Mutations in a minibinder against a rubrerythrin diiron-binding domain

The binder covers a mostly helical surface of its target, a rubrerythrin diiron-binding domain-containing protein from unclassified Gammaproteobacteria. Glycines, alanines and larger nonpolar residues lie there among asparagines, glutamines and charged side chains. All structures and outcomes here come from computation, and none has been checked by experiment.

Target sequence: MQKIPSYVQSLNNLANAELGGQQLFEKWAEKTSNIKLRDVLRFVAVREAEHSWAFRKRLEELGFCMETSPNPAVKKLKRLMASRATDEEKFQAFGIGVKSKSPDGPDGLLRLLADTSIDPQTGSLLGRFICEERDSGRRLVKAYRALKREQNRKKK

Starting sequence of the 79-residue minibinder: MNLNEMTPEELKKFVKNAPDFDYFQLYFTQQMLLEKLASSKKKNGSGSKETKELKEIIKEFEKFLDKRFERVDKKDKKR

Computed backbone of the complex, before any changes:
Amino acid sequence: MQKIPSYVQSLNNLANAELGGQQLFEKWAEKTSNIKLRDVLRFVAVREAEHSWAFRKRLEELGFCMETSPNPAVKKLKRLMASRATDEEKFQAFGIGVKSKSPDGPDGLLRLLADTSIDPQTGSLLGRFICEERDSGRRLVKAYRALKREQNRKKK
Amino acid sequence: MNLNEMTPEELKKFVKNAPDFDYFQLYFTQQMLLEKLASSKKKNGSGSKETKELKEIIKEFEKFLDKRFERVDKKDKKR
């Protein structure tokens, strides 16, 4: 009988984190009246869904099932995204446009990639998803900057 | 610094930054703290010094998160 790979819990956490991201962006997209922001949010939500599904599939290939892991922070954030809070408040709650003081930040994907026990197939997924996560971040920052420019024009 | 290798003192300082965390920082910090708590309960017991310290850190993390979400709570109170 083969030992359980050390990174299985990390894959489950990643699958759940990406599913949470999909759901948050979908709820936000449903509420915003800003059409360009909605398009960005929907694009990123699709990407988050694909990542979650890929991690779930990888878990099943390794002989495990994705298990839901409750996350109180995500529950609170989901409630905010479904609320009448402004787009700027939602950006701030999600962490875009907020200065991070943490030097180590969320390193789940990078930490897994550095794990020498990780199989090549899982490593390939992580490499692709790191690039896609960085691109998603750039798109969200660009959308935030566009929102701020629109607000500044209105205040003139 | 690796969250799994932080001392309780380092974790206390780290969670004070929760108002500034992005989504993945929020998610993985929450999950790591919950996993550490579960492990400590199993290894050291629910009433141990180690477990109580983790519970306090989790409470502090949640307090800092609440500052971040305060606007939603105010809107809900108007109802």

The binder meets the target chiefly through its second and third helices. All mutations are in the binder, and each design is built from and compared with the running best, initially the starting sequence.

The first design is F14Q/Q25Y/E62W/F69Q. Binder F69, on the third helix, rests against target K76, L77 and A93, while binder Q25 and E62 only graze the target and F14 makes no stable contact. Carrying these mutations, the binder is predicted to attach far less firmly. No reliable bound arrangement emerges. Replacing an interface aromatic ring with a polar amide is a plausible cause, though the other mutations may contribute.

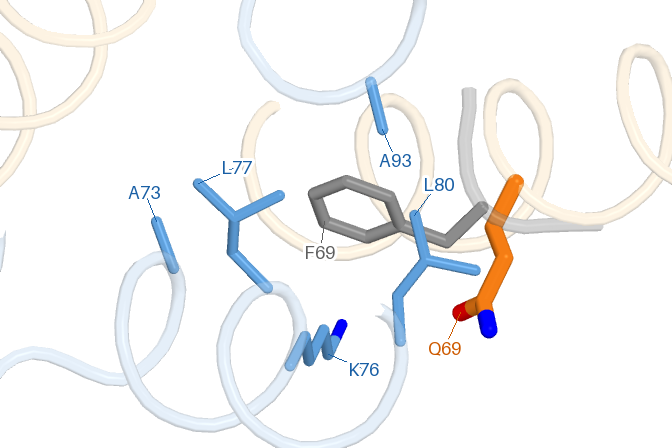
F69Q near target K76, L77 and A93, overlaid on the earlier pose, with the old side chain gray, the new one orange and target residues blue. Dashes in these pictures mark polar contacts in a single prediction; the text goes by what most predictions agree on, which may be fewer bonds.

In N2E/Y27S/D73T/R79Q, the main interface residue replaced is Y27 on the second helix, which lies against target N16, A17, N71 and V74. Binder N2 brushes target R111, and the other sites lack lasting contacts. Introducing these mutations raises predicted affinity, and the design becomes the running best. S27 keeps the backbone hydrogen bond to target N71 and adds another, while binder Q79 bonds to target R84. Binder Q31 loses its bond to target N71 but settles against N13. A small polar residue may seat the helix better, although its effect is not isolated.

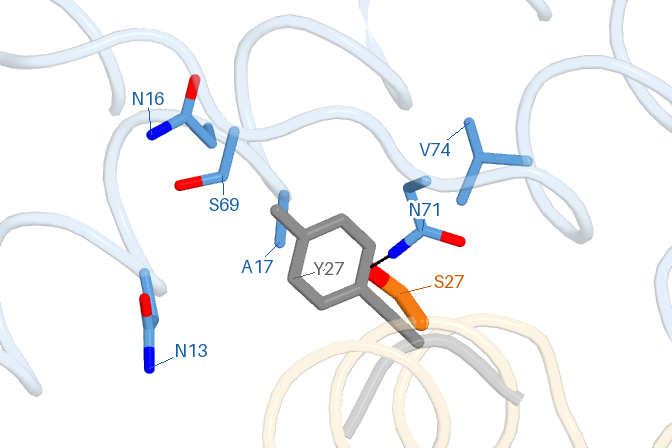
Y27S with target N16, A17, N71 and V74.

L65Y/V72F enlarges two third-helix residues: L65, which skims target A73, and V72, which contacts target L80, A85 and E89. The pair is expected to lower affinity. Y65 now presses on target A73, and F72 meets target L80, E89, Q92 and A93. These contacts do not explain the loss, though the rings may be too bulky for the helix to sit comfortably.

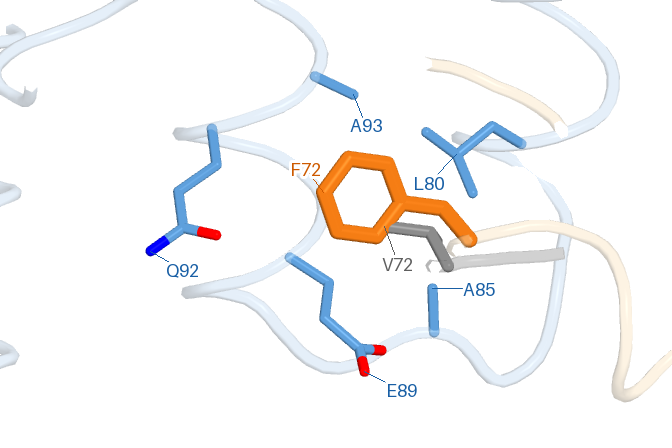
V72F among target L80, E89, Q92 and A93.

K13E/Q25E/E62L/V72I changes the same valine, along with three residues that have no persistent target contact. With these mutations, the binder is predicted to attach more firmly, making this the running best. L62 lies against target P72, A73 and K76, and I72 against target E89, Q92 and A93, while binder E25 only brushes the surface. Leucine probably extends the third helix's nonpolar face, and isoleucine may add reach without a ring's bulk, but their contributions cannot be separated.

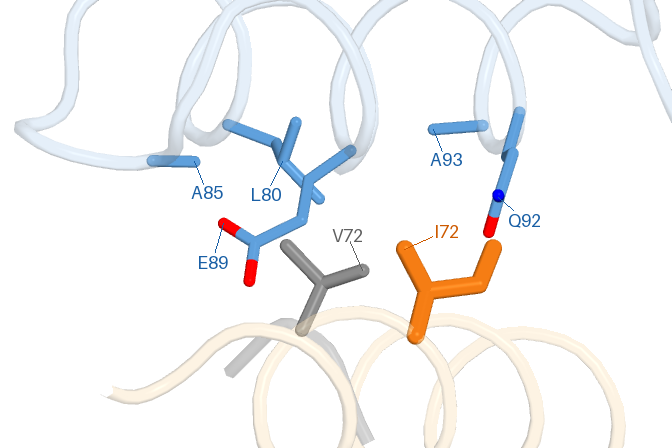
V72I beside target L80, E89, Q92 and A93.

Q31A/E35Q/T73K/D76R alters both interface helices. Binder Q31 hydrogen-bonds to the backbone of target N13, E35 bonds to target Q9 and N13, T73 touches target L80, and D76 sits near the like-charged target E89. Introducing the set lowers modelled affinity. A31 scarcely reaches the target, Q35 loses the bond to target Q9, and neither K73 nor R76 holds a contact. The lost hydrogen bonds and packing may outweigh any relief of charge repulsion.

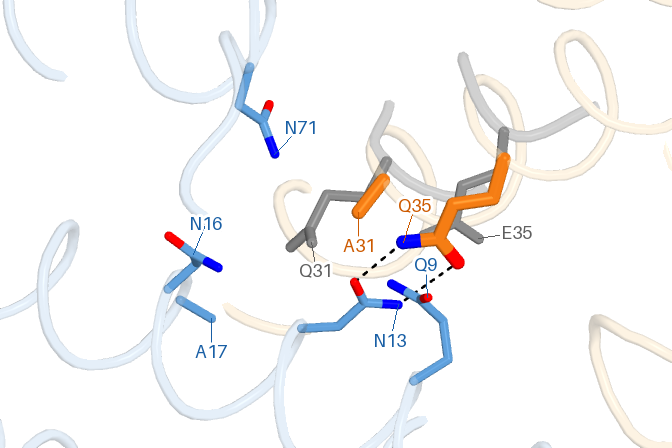
Q31A/E35Q with target Q9, N13 and N71.

E2I/E25F/E35A/L62Q replaces two peripheral glutamates, the glutamate bonded to target Q9 and N13, and the leucine covering target P72, A73 and K76. It is expected to lower affinity sharply. The binder cannot be placed with confidence. Alanine has no side-chain group for hydrogen bonding, and glutamine is less suited than leucine to nonpolar packing, so either could contribute.

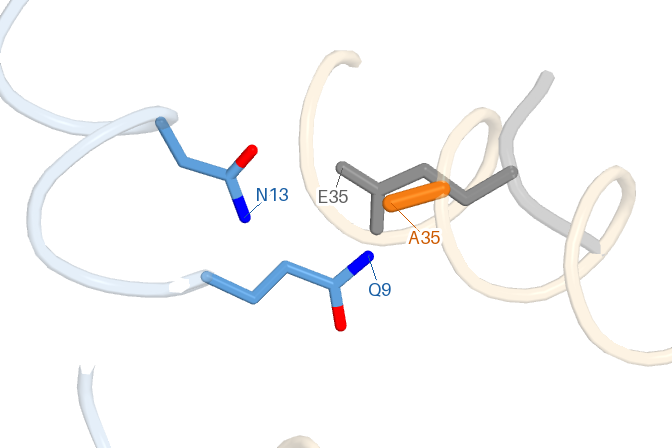
E35A beside target Q9 and N13.

E25Q/S27A/Q30M/E35Q falls entirely on the second helix. E25 grazes target K101 and P106, S27 makes a backbone hydrogen bond to target N71, Q30 lies along target N71, P72 and A73, and E35 bonds to target Q9 and N13. Carrying these mutations, the binder is predicted to hold less firmly. A27 and M30 preserve their predecessors' contacts, but Q35 loses its hydrogen bonds and binder Y23 loses its hold on target A17 and G20. Both designs with E35Q give up the bond to target Q9, suggesting that a carboxylate is the better acceptor here.

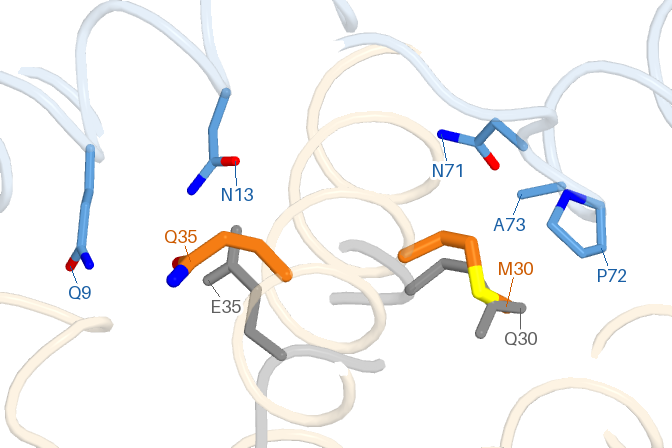
Q30M/E35Q with target Q9, N13, N71, P72 and A73.

E25R/Q30F/F61M/D66S revisits E25 and Q30 and changes two third-helix residues. F61 touches target A73, and D66 forms a salt bridge with target K76. Introducing these mutations greatly lowers computed affinity. No dependable pose results. Serine cannot maintain the salt bridge, and arginine near target K101 may add repulsion, though neither explanation is tested alone.

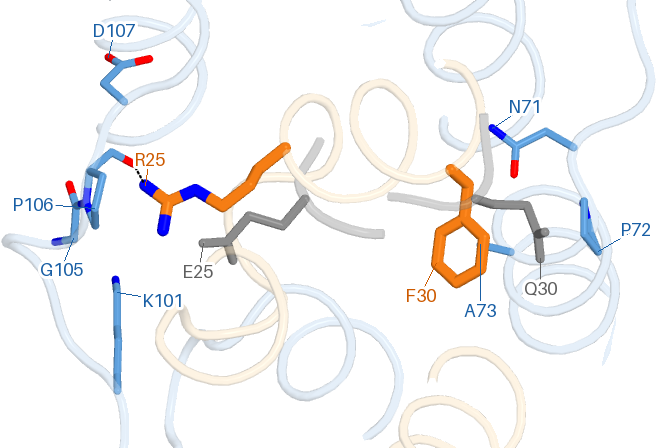
Q30F/E25R near target N71, P72, A73, K101 and P106.

Y23M/L26W changes the start of the second helix. Y23 nestles among target A17, G20, G21, L24, V74, L77 and F94 and hydrogen-bonds to the backbone of target A17 and G21, while L26 rests on target A73 and V74. The pair is expected to reduce affinity severely. The binder's position becomes uncertain. Methionine lacks the ring and hydroxyl that appear to suit this glycine-lined pocket, and tryptophan may crowd the adjacent surface.

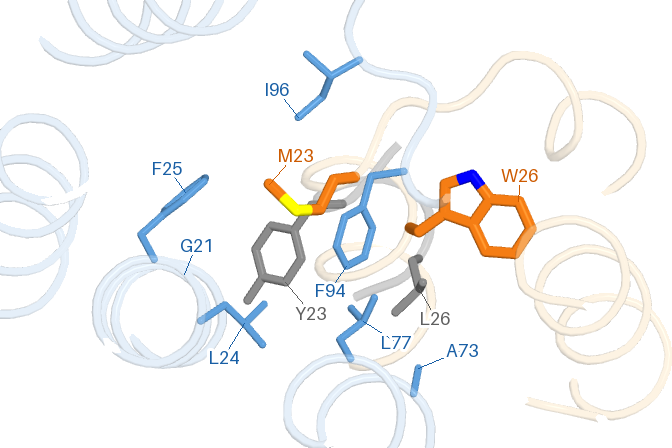
Y23M/L26W among target G21, L24, A73, L77 and F94.

Q31W/K77N replaces the glutamine bonded to target N13 and a tail lysine with no stable contact. With this pair, the binder is predicted to attach much less firmly. W31 spreads over target N13, N16, S69 and N71 but loses the backbone hydrogen bond. Binder Y23 also parts from target G20, and binder F24 from target A17 and E18, so the large ring may disturb the seating of the helix.

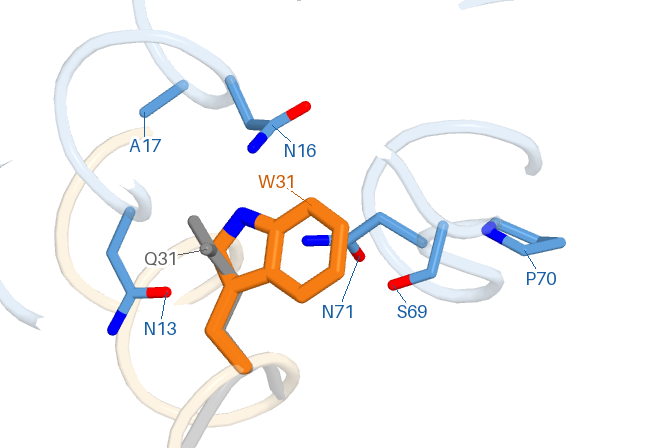
Q31W with target N13, N16, S69 and N71.

In L34D/I72S/T73I/K75E, the original I72 contacts target E89, Q92 and A93, and T73 contacts target L80. Binder L34 and K75 touch the target only lightly. Introducing the set lowers predicted affinity. S72 shifts to target L80, I73 holds no contact, and E75 approaches the like-charged target E89. Reduced packing and repulsion probably outweigh the gains, which include a salt bridge from binder R71 to target E89.

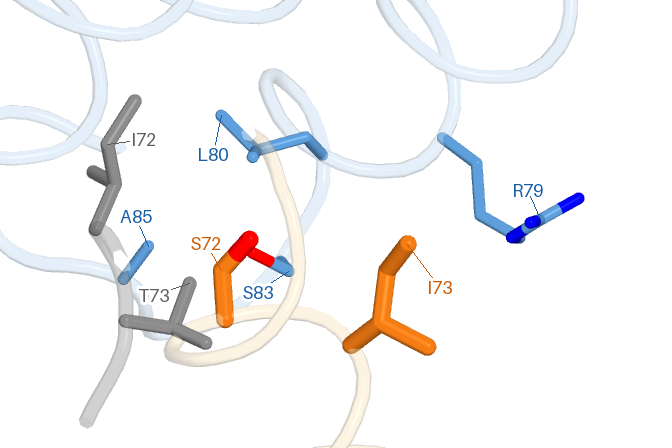
I72S/T73I near target L80, S83 and A85, with the earlier binder overlaid on the new pose.

L26V/E35R/R68M/F69R changes the leucine on target A73 and V74, the glutamate at target Q9 and N13, and two third-helix residues. R68 bonds to the backbone of target Q92 and A93, and F69 fits against target K76, L77, L80 and A93. The combination is expected to lower affinity greatly. No trustworthy complex is obtained. As with F69Q, a polar replacement probably suits this largely nonpolar patch poorly, although the other mutations could also break contacts.

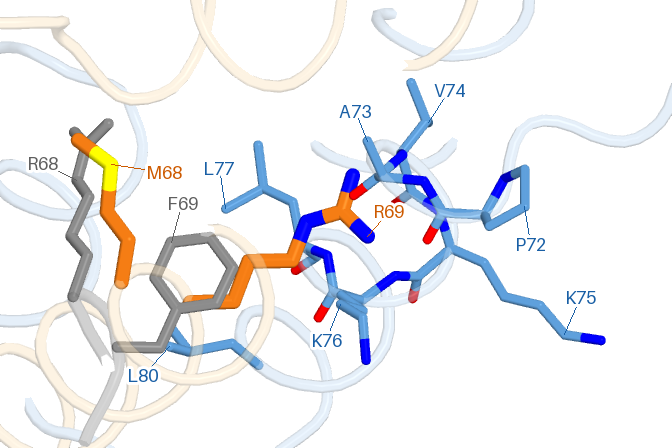
F69R/R68M near target A73, K76, L77 and L80, overlaid on the earlier pose.

M1L/E2D/S27E/K77L alters two residues that brush target R111, the serine beside target N71 and the free tail lysine. Carrying these mutations, the binder is predicted to attach far more weakly. Its placement is unreliable. Size alone seems an unlikely cause, since the starting design accommodates tyrosine at position 27, but burying a negative charge there could be costly.

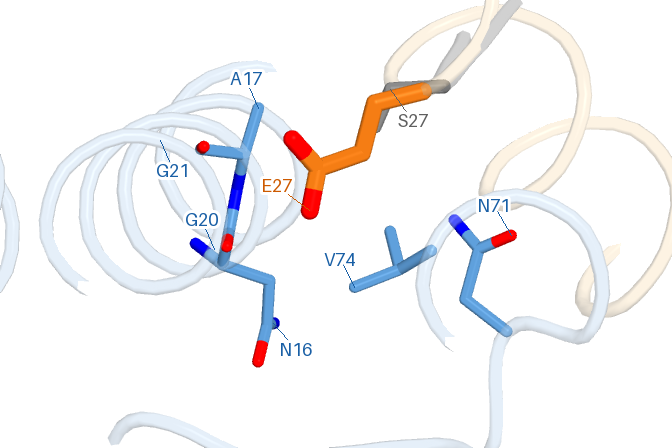
S27E among target N16, A17, G20, N71 and V74.

L26K/F28D/I72F/K77R replaces the tail lysine and three nonpolar interface residues. L26 covers target A73 and V74, F28 covers target N13, L14 and A17, and I72 meets target E89, Q92 and A93. Introducing them sharply lowers modelled affinity. No convincing pose remains. Charges at positions 26 and 28 probably disrupt nonpolar packing, and phenylalanine at 72 again accompanies a loss.

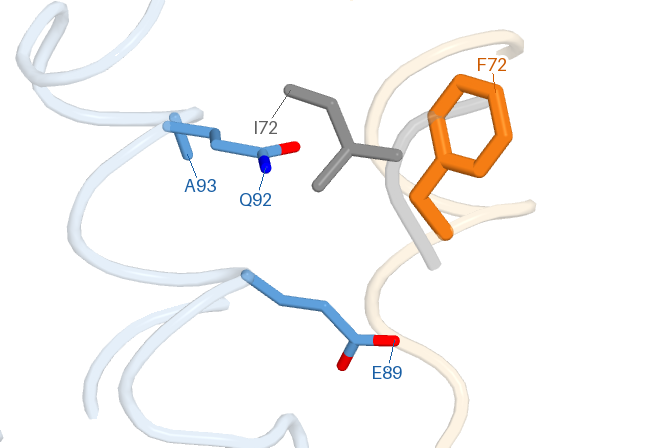
I72F beside target E89, Q92 and A93, overlaid on the earlier pose.

D22E/K77V changes two loop residues: D22, which skims target F94, G95 and K101, and K77, which has no lasting partner. The pair is expected to cause a large drop in affinity. E22 still grazes target F94 and G95, and V77 remains free, so the contacts do not explain the result. Every design that replaces K77 fares much worse, but none changes it alone.

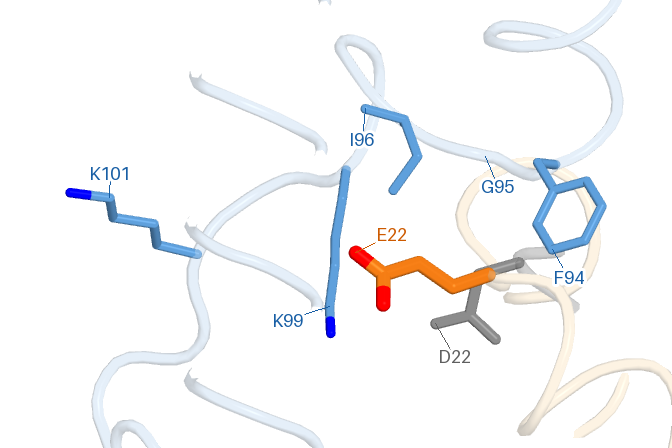
D22E near target F94, G95 and K101.

F28M/K74G replaces the second-helix phenylalanine on target N13, L14 and A17 and a loop lysine without a stable contact. With this pair, the binder is predicted to attach more firmly, and the design becomes the running best. M28 keeps target N13 and L14 but releases A17, and G74 makes no lasting contact. The contacts offer no clear reason for the gain. Flexible methionine may fit more easily while staying nonpolar, unlike aspartate, or glycine may relax the end of the third helix.

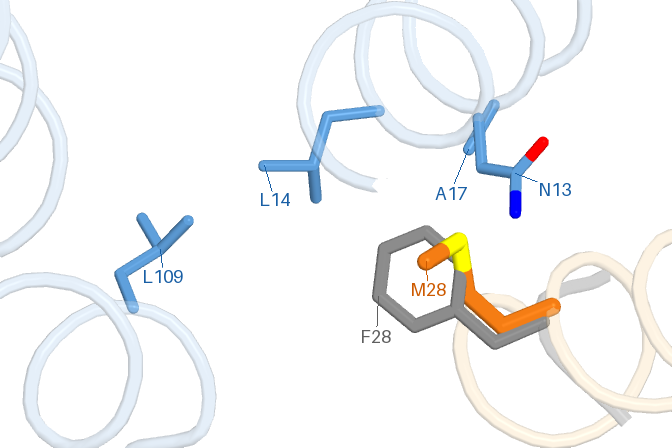
F28M with target N13, L14, A17 and L109.

This design is the best overall, combining N2E/Y27S/D73T/R79Q, K13E/Q25E/E62L/V72I and F28M/K74G. Its interface is modelled with confidence, and its predicted binding is far better than that of the starting design.

Final sequence: MELNEMTPEELKEFVKNAPDFDYFELSMTQQMLLEKLASSKKKNGSGSKETKELKEIIKEFLKFLDKRFERITGKDKKQ

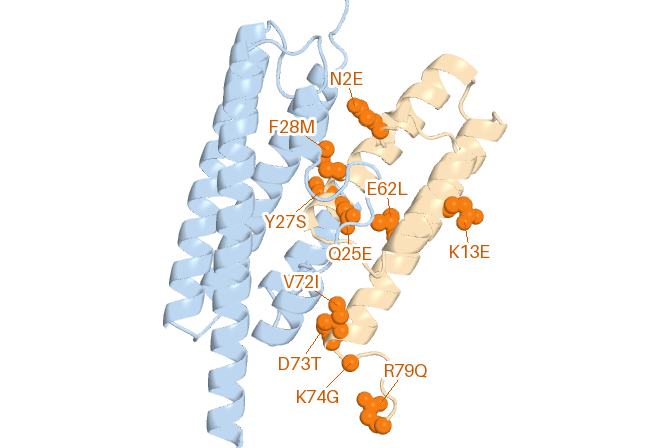
The final complex, with the target pale blue, the binder pale orange and side chains that differ from the start as orange spheres.

On the binder's second helix, the predictions favor tyrosine at 23 in the pocket around target A17, G21 and F94, leucine at 26, a small uncharged residue such as serine at 27, and a nonpolar one such as methionine at 28. They also favor Q30 along target N71 to A73, Q31 bonded to target N13, and E35 bonded to target Q9 and N13. On the third helix, they favor leucine at 62 over target P72 and A73, aspartate at 66 opposite target K76, arginine at 68 for the backbone of target A93, phenylalanine at 69 against target L77 and L80, and a medium aliphatic residue such as isoleucine at 72.

The predictions disfavor charges at binder positions 26 to 28, aromatic bulk at 31 or 72, polar replacements at 69 or 72, and loss of the carboxylate at 35. They also suggest caution at binder D22 and K77, despite little or no contact there. Because every design combines mutations, these preferences for individual positions remain inferences.